Engineer: The target is a holo-[acyl-carrier-protein] synthase from Actinomycetes: MTRLGVDVLGVDELSALLNRPWFRRFVYAEEEIATAADFGPTRAQEFLAGRFAGKEAVIKVLRLGVRAGVTPAQIAILRDPDGFPSVRLRGGAALRAAQLNIGAVHLSLAHKGNLVVAVAVATDAAEL

The starting binder is a nanobody, numbered sequentially along its chain: QVQLQESGGGLVQAGGSLRLSCAASGTISSIAIMGWYRQAPGKQREWVAGITSDGLTLYADFVKGRFTISRDNAKNTVFLQMNSLKPEDTAVYYCNRIDYQIPRGNVPWGKGTQVTVSS

Predicted complex (target, then binder):
């Protein structure tokens, strides 16, 4: 089975929330915050907005409703050696992926003007 | 390196109960996510239940409240309590860790434990 999720976000929609420690801890993995810290303010905001849109797209793939113990920070969007987004599922997000028999989640991001678009694709785990 | 050993299977009549154990050797971190899977003859292996290190649980839809996964982190052991067993639950049951990092090669499976439910 192939699963899809899409999200579109204005880069500036998170401006006020990104300054809140509780929001950053709830939404972002430590690696994402560390990467953003290497950027200037404008690029950091664009990066974090892109990661948020990516997490929303992955949440749609996982068909996650409101669930205790599942947070967006558990959907870590890291960079592979070539600099492309790489999804790592942790905690309750990983458990949900196992429940759905998801093998891997792939993510692509695009930016145009003030908008970021995230597309997540997942396929079933390989048969043994 | 981690090795997993399933036990507790056997023959039971429909409506009966069994308790499966998954003992881990080597270093299983208490943060590991653990799961139970099953494979009936001629069928694909399917996920049954999973548990996070802090106790969050999820179950496959076919479980419908009949099974309970639990863990004892001090003993590096995961359990599956199976109640109200049905003939369609007949399978070899396996435990394994659940890991969703960048895609990798196959995760090794143990020998499993046979559960047979007679009608």
């Amino acid at each position: 089975m192939t699963r899809l999720g899409v999200d579109v976000l204005g880069v500036d929609e998170l401006s006020a929330l990104l300054n809140r420690p509780w929001f950053r801890r709830f939404v972002y993995a430590e690696e994402e915050i560390a990467t953003a810290a290497d950027f200037g303010p404008t690029r950091a905001q664009e990066f974090l907005a892109g990661r948020f849109a990516g997490k929303e797209a992955v949440i749609k793939v996982l068909r996650l409703g409101v669930r205790a113990g599942v947070t967006p920070a558990q959907i870590a969007i890291l960079r592979d050696p070539d600099g492309f987004p790489s999804v790592r599922l942790r905690g309750g997000a990983a458990l949900r992926a196992a429940q759905l028999n998801i093998g891997a989640v792939h993510l692509s991001l695009a930016h145009k003007g003030n908008l970021v678009v995230a597309v997540a694709v997942a396929t079933d785990a390989a048969e043994l | 390196q981690v090795q997993l050993q399933e036990s507790g299977g056997g023959l039971v009549q429909a409506g009966g109960s069994l308790r499966l154990s998954c003992a881990a050797s080597g270093t299983i971190s208490s943060i590991a996510i653990m799961g139970w899977y099953r494979q009936a003859p001629g069928k694909q292996r399917e996920w049954v239940a999973g548990i996070t290190s802090d106790g969050l649980t999820l179950y496959a839809d076919f479980v419908k409240g009949r099974f309970t996964i639990s863990r004892d982190n001090a003993k590096n052991t995961v359990f599956l309590q199976m109640n109200s067993l049905k003939p369609e639950d007949t399978a070899v049951y396996y435990c394994n860790r659940i890991d969703y990092q960048i895609p990798r090669g196959n995760v090794p499976w143990g020998k499993g434990t046979q559960v047979t439910v007679s009608s």

Where is the site?

Analyst: It covers the target's V87 to L89 strand, the R90 and G91 loop, the G92 to Q99 helix, I102, G103 and the A125 to L128 tail. All structures and outcomes here are computed by a model, with nothing measured. Each round is compared with the reference, the best design so far.

Engineer: The first round changes the binder's I to V at position 33, Y to D at 59 and Q to E at 101. What do the old residues touch?

Analyst: I33 in CDR1 rests on target G91, the backbone of Y59 in CDR2 hydrogen-bonds to target Q99, and Q101 in CDR3 lies against target R88. The set is predicted to be beneficial and becomes the reference. V33 meets the target's A94 and L95, while D59 only grazes its Q99. E101 forms salt bridges with target R88 and R90, plus a backbone hydrogen bond to R88. Charge pairing may help, though no change is isolated.

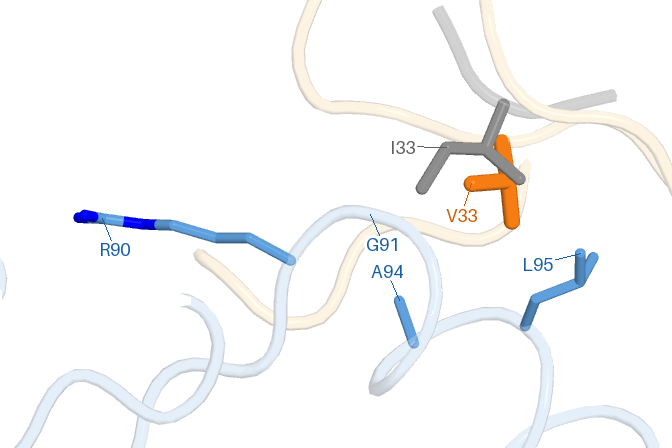
I to V at 33 near target R90, G91, A94 and L95, with the old side chain gray, the new one orange and target residues blue. In every panel, a dashed line is a polar contact in that particular model; the text counts only contacts that most of the models share.

Engineer: What about I to L at 31, L to R at 56 and Y to H at 100?

Analyst: I31 touches target R90, and L56 in CDR2 touches target L95. Y100 in CDR3 nestles among the target's L89, A94, A97 and I102, hydrogen-bonding to its backbone at A98 and I102. The variant comes out behind in the prediction. L31 has no stable partner, and R56 hydrogen-bonds to the backbone of target G69. H100 touches only the target's L89 and G103, so the smaller ring probably fills this largely nonpolar pocket less well.

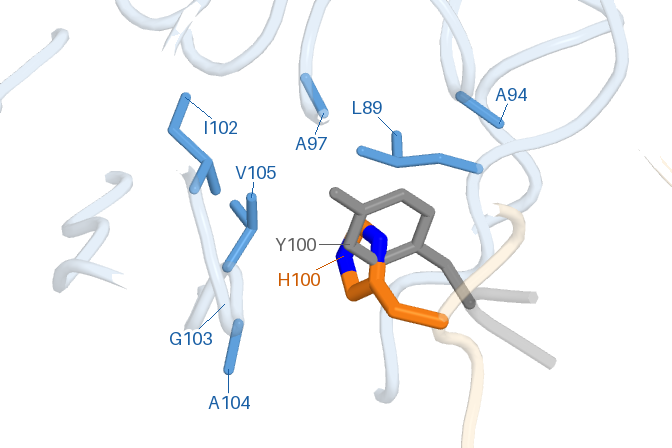
Y to H at 100, with target L89, A94, A97, I102 and G103.

Engineer: And I to V at 51 with E to R at 101?

Analyst: I51 brushes target L95, and E101 pairs with the two target arginines. This is predicted to be strongly deleterious. V51 makes the same faint contact, but R101 loses the salt bridges and puts positive charge beside target R88, making repulsion the likely cause.

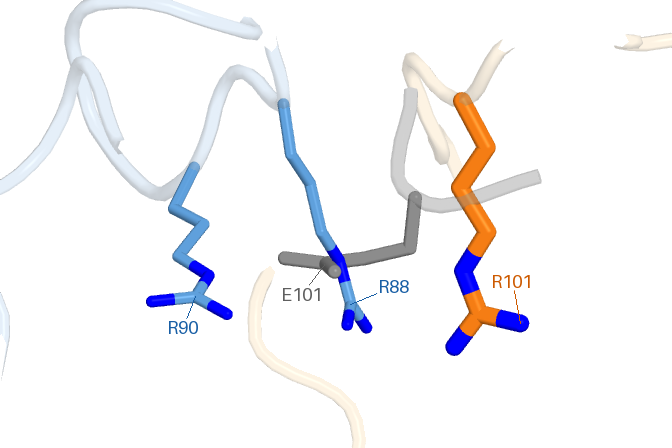
E to R at 101, with target R88 and R90.

Engineer: Next, L to D at 58, E to Q at 101 and R to T at 104?

Analyst: L58 in CDR2 leans on the target helix at L95 and Q99, E101 holds its salt bridges, and R104 in CDR3 skims target G103. The trio comes out far behind in the prediction, with no reliable placement of the binder. A carboxylate against target L95 could be costly, but the three effects cannot be separated.

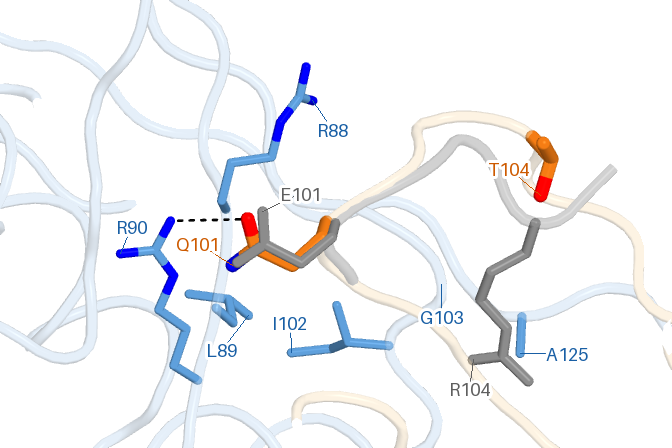
E to Q at 101 and R to T at 104, with target R88, R90 and G103.

Engineer: How about G to R at 50 and L to G at 58?

Analyst: G50 just reaches target L95, which L58 covers along with target Q99. The pair is predicted to be strongly deleterious, and the docking is again uncertain. Arginine may crowd the helix, while glycine removes a nonpolar side chain from it.

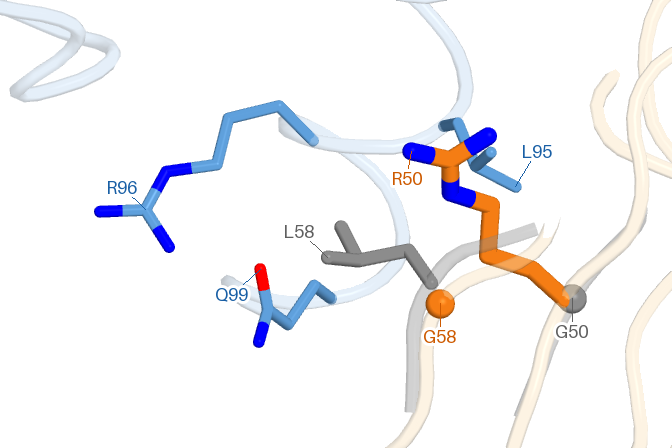
G to R at 50 and L to G at 58, laid onto the earlier design's pose, with target L95, R96 and Q99.

Engineer: What of A to S at 32, D to Y at 59 and N to G at 106?

Analyst: A32 and N106 have no lasting target contact, and D59 grazes target Q99. The round is predicted to be neutral, so the reference stays. None of the new residues engages the target, which suggests these positions matter little. Elsewhere, binder Y37 and W109 gain hydrogen bonds to the target backbone, and V33 leaves target L95.

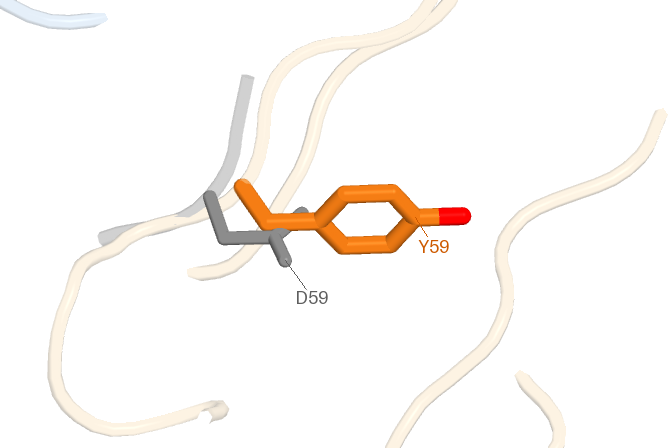
D to Y at 59, with no target residue near enough to draw.

Engineer: Then L to E at 56, T to N at 57 and R to N at 104?

Analyst: L56 rests on target L95, T57 brushes it, and R104 skims target G103. The variant comes out about level in the prediction and is not kept. E56 lies against target G91 and L95, N57 keeps the faint contact, and N104 has none. Glutamate's methylene groups may stand in for leucine.

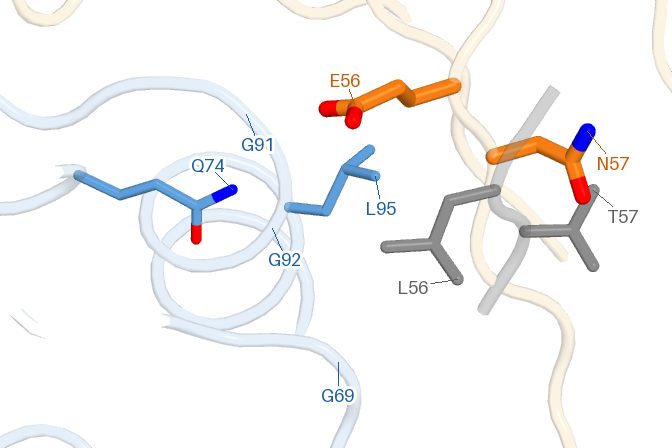
L to E at 56 and T to N at 57, with target G69, G91, G92 and L95.

Engineer: Consider L to V at 58 and E to L at 101.

Analyst: L58 spans target L95 and Q99, and E101 bridges target R88 and R90. Together the changes are predicted to be strongly deleterious, and the model cannot settle on a complex. Valine may be too short for the helix, and leucine's side chain cannot hydrogen-bond to arginine.

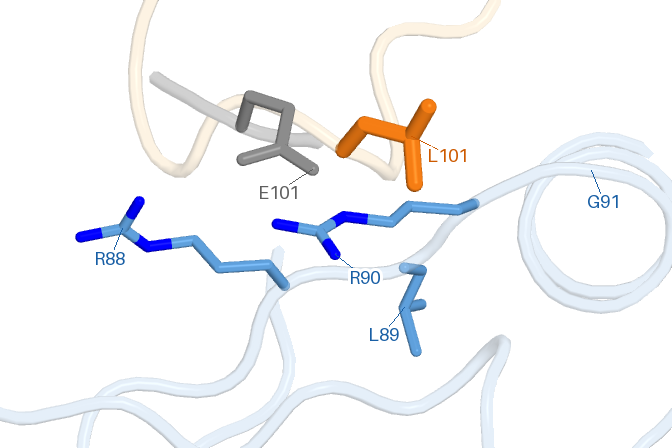
E to L at 101, laid onto the earlier design's pose, with target R88, L89, R90 and G91.

Engineer: What happens with I to T at 31, G to V at 50 and I to L at 51?

Analyst: I31 touches target R90, while G50 and I51 just reach target L95. This comes out behind in the prediction. T31 and L51 lack stable contacts. V50 presses on target L95 and A98, but the binder shifts, with V33, T52 and I98 each losing a contact. The added bulk at 50 may push it out of place.

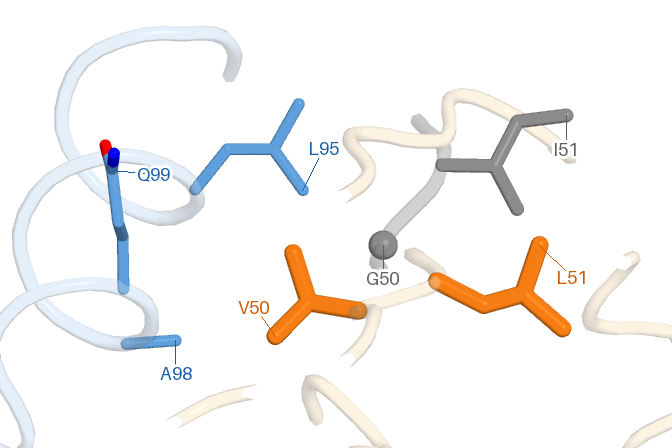
G to V at 50 and I to L at 51, with target L95, A98 and Q99.

Engineer: And T to R at 52 with R to Y at 104?

Analyst: T52 in CDR2 sits against target G91 and L95, and R104 skims target G103. The prediction puts this far behind, with no dependable binding geometry. Since 104 tolerates asparagine, I suspect arginine is too large for the spot at 52, though tyrosine could contribute.

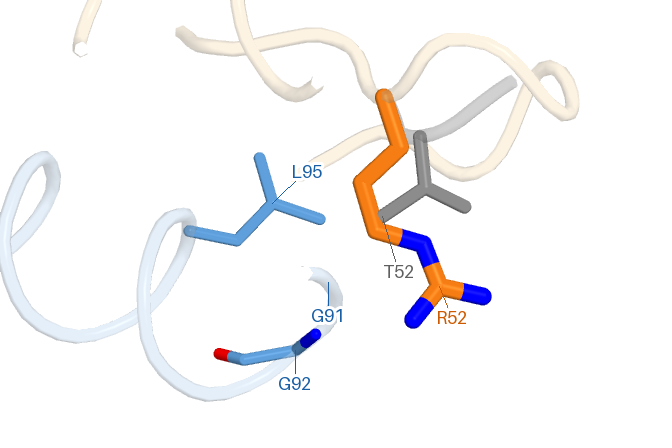
T to R at 52, with target G91, G92 and L95.

Engineer: How do G to P at 50, L to Q at 56 and Y to R at 100 fare?

Analyst: G50 and L56 border target L95, and Y100 fills its pocket. The combination is predicted to be strongly deleterious, leaving the binder's position unresolved. Arginine would bring charge into a nonpolar pocket, and proline may distort the binder's strand.

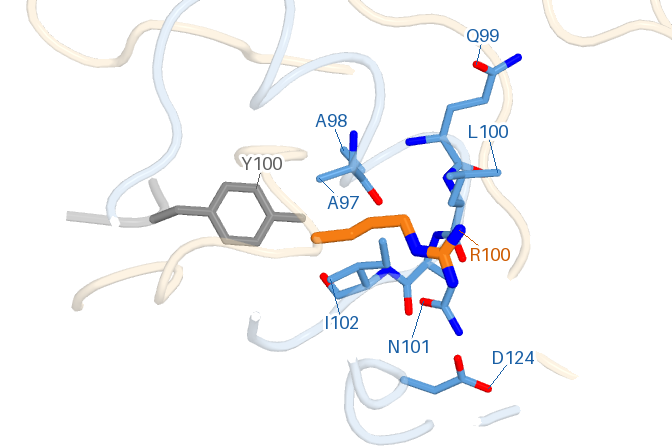
Y to R at 100, laid onto the earlier design's pose, with target A97, A98 and I102.

Engineer: What about T to P at 52, L to G at 56 and L to R at 58?

Analyst: All three old residues touch target L95, with T52 also on target G91 and L58 on target Q99. The variant comes out far behind in the prediction, and the binder moves. P52 keeps only target L95, which G56 hardly reaches. R58 hydrogen-bonds to target Q99 but sits near the like charge of target R96. Thinner packing and repulsion probably outweigh that bond.

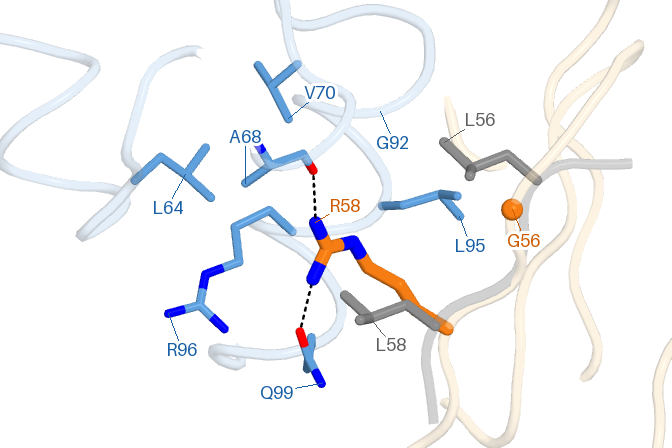
L to R at 58 and L to G at 56, with target L95, R96 and Q99.

Engineer: Now E to Q at 101 and G to P at 105?

Analyst: E101 has its salt bridges to target R88 and R90, while G105 in CDR3 has no regular partner. The pair comes out ahead in the prediction and becomes the reference. Q101, the starting residue again, lies on target R88 and hydrogen-bonds to the backbone of target L89, so the salt bridges appear dispensable. P105 only brushes target G103 but may stiffen the loop. This also points suspicion in round four toward 58 or 104.

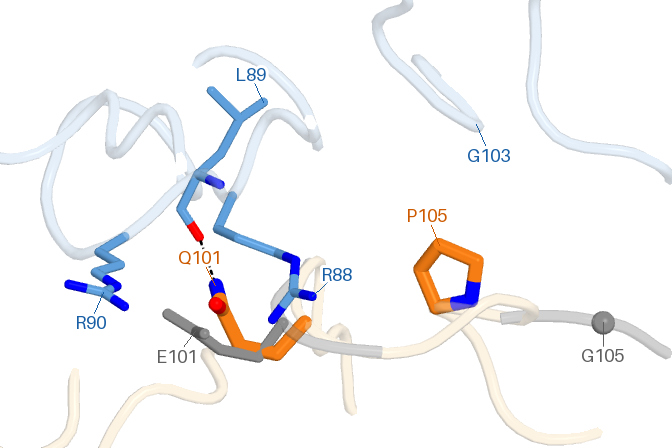
E to Q at 101 and G to P at 105, with target R88, L89, R90 and G103.

Engineer: And L to F at 56 with L to G at 58?

Analyst: L56 now touches target G69 and L95, and L58 still spans target L95 and Q99. This is predicted to be strongly deleterious. F56 keeps only target G69, G58 hardly meets target L95, and binder W47 loses that leucine too. Q101 also loses its hydrogen bond. Uncovering target L95 is the likely cost.

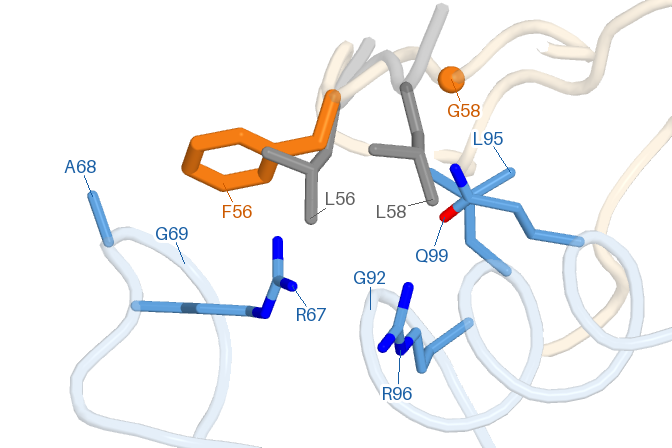
L to F at 56 and L to G at 58, with target G69, L95, R96 and Q99.

Engineer: What of L to S at 58 and Y to K at 100?

Analyst: L58 covers the target helix, and Y100 occupies the pocket, hydrogen-bonding to the target backbone at A97, A98 and I102. The variant falls far behind in the prediction, with no trustworthy docking. Both changes probably sacrifice nonpolar packing.

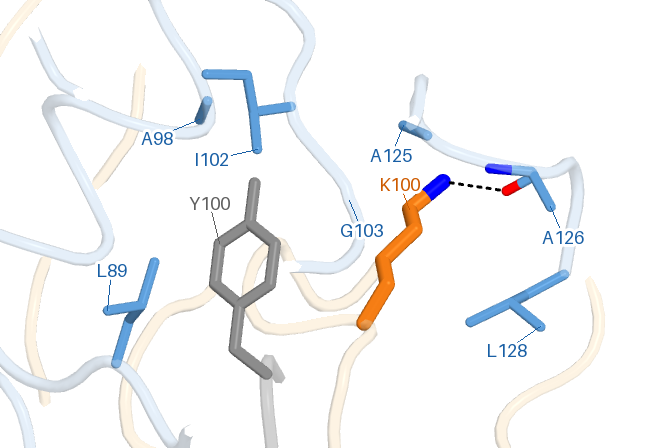
Y to K at 100, with target L89, A98, I102 and G103.

Engineer: How about I to S at 31 and D to G at 59?

Analyst: I31 now only grazes target R90, as D59 does target Q99. The pair is predicted to be beneficial and becomes the reference. Neither new residue holds a target contact, so their contacts do not explain the gain. Elsewhere, Y100 adds packing on target A98 and a backbone-to-backbone hydrogen bond with target L89. L56 trades target G69 for G91, while V33 and W47 leave target L95.

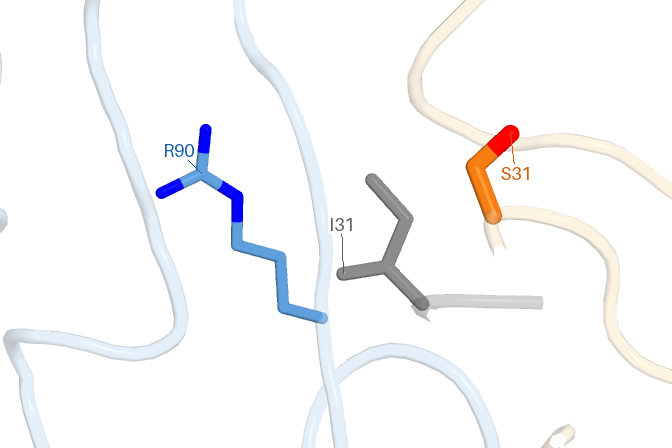
I to S at 31, with target R90.

Engineer: Which design is best overall?

Analyst: That one, which carries S31, V33, G59 and P105 and comes out far ahead of the start in the prediction, with a confidently modelled interface: QVQLQESGGGLVQAGGSLRLSCAASGTISSSAVMGWYRQAPGKQREWVAGITSDGLTLGADFVKGRFTISRDNAKNTVFLQMNSLKPEDTAVYYCNRIDYQIPRPNVPWGKGTQVTVSS

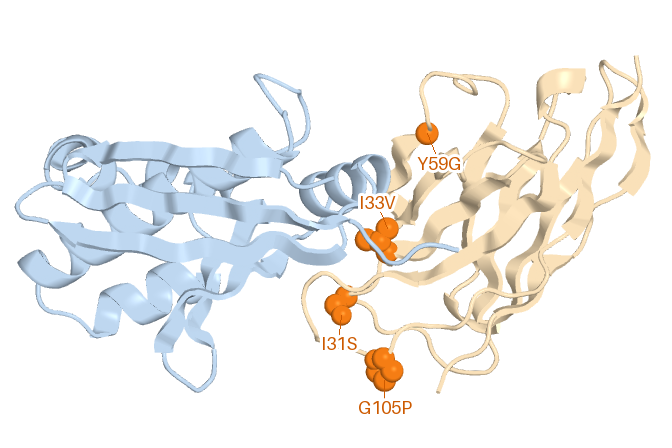
The whole final complex, with the target pale blue, the binder pale orange and side chains that differ from the start as orange spheres.

Engineer: So what does this target want from a binder?

Analyst: The predictions favor tyrosine at binder position 100, its ring among the target's L89, A94, A97, A98 and I102, with hydrogen bonds to the target backbone. They favor covering target L95 with leucine at 58, a compact threonine at 52, and leucine or glutamate at 56. Glutamine or glutamate at 101 suits target R88 and R90. Binder W47 supports the interface at target A98 and Q99, I98 at target G103, and W109 at target L128. The best design also has small residues at 31 and 59 and proline at 105.

Since changes always come in groups, these assignments are inferences. The predictions argue against positive charge at 58, 100 or 101, bulk at 50 or 52, and shortening the leucine at 58.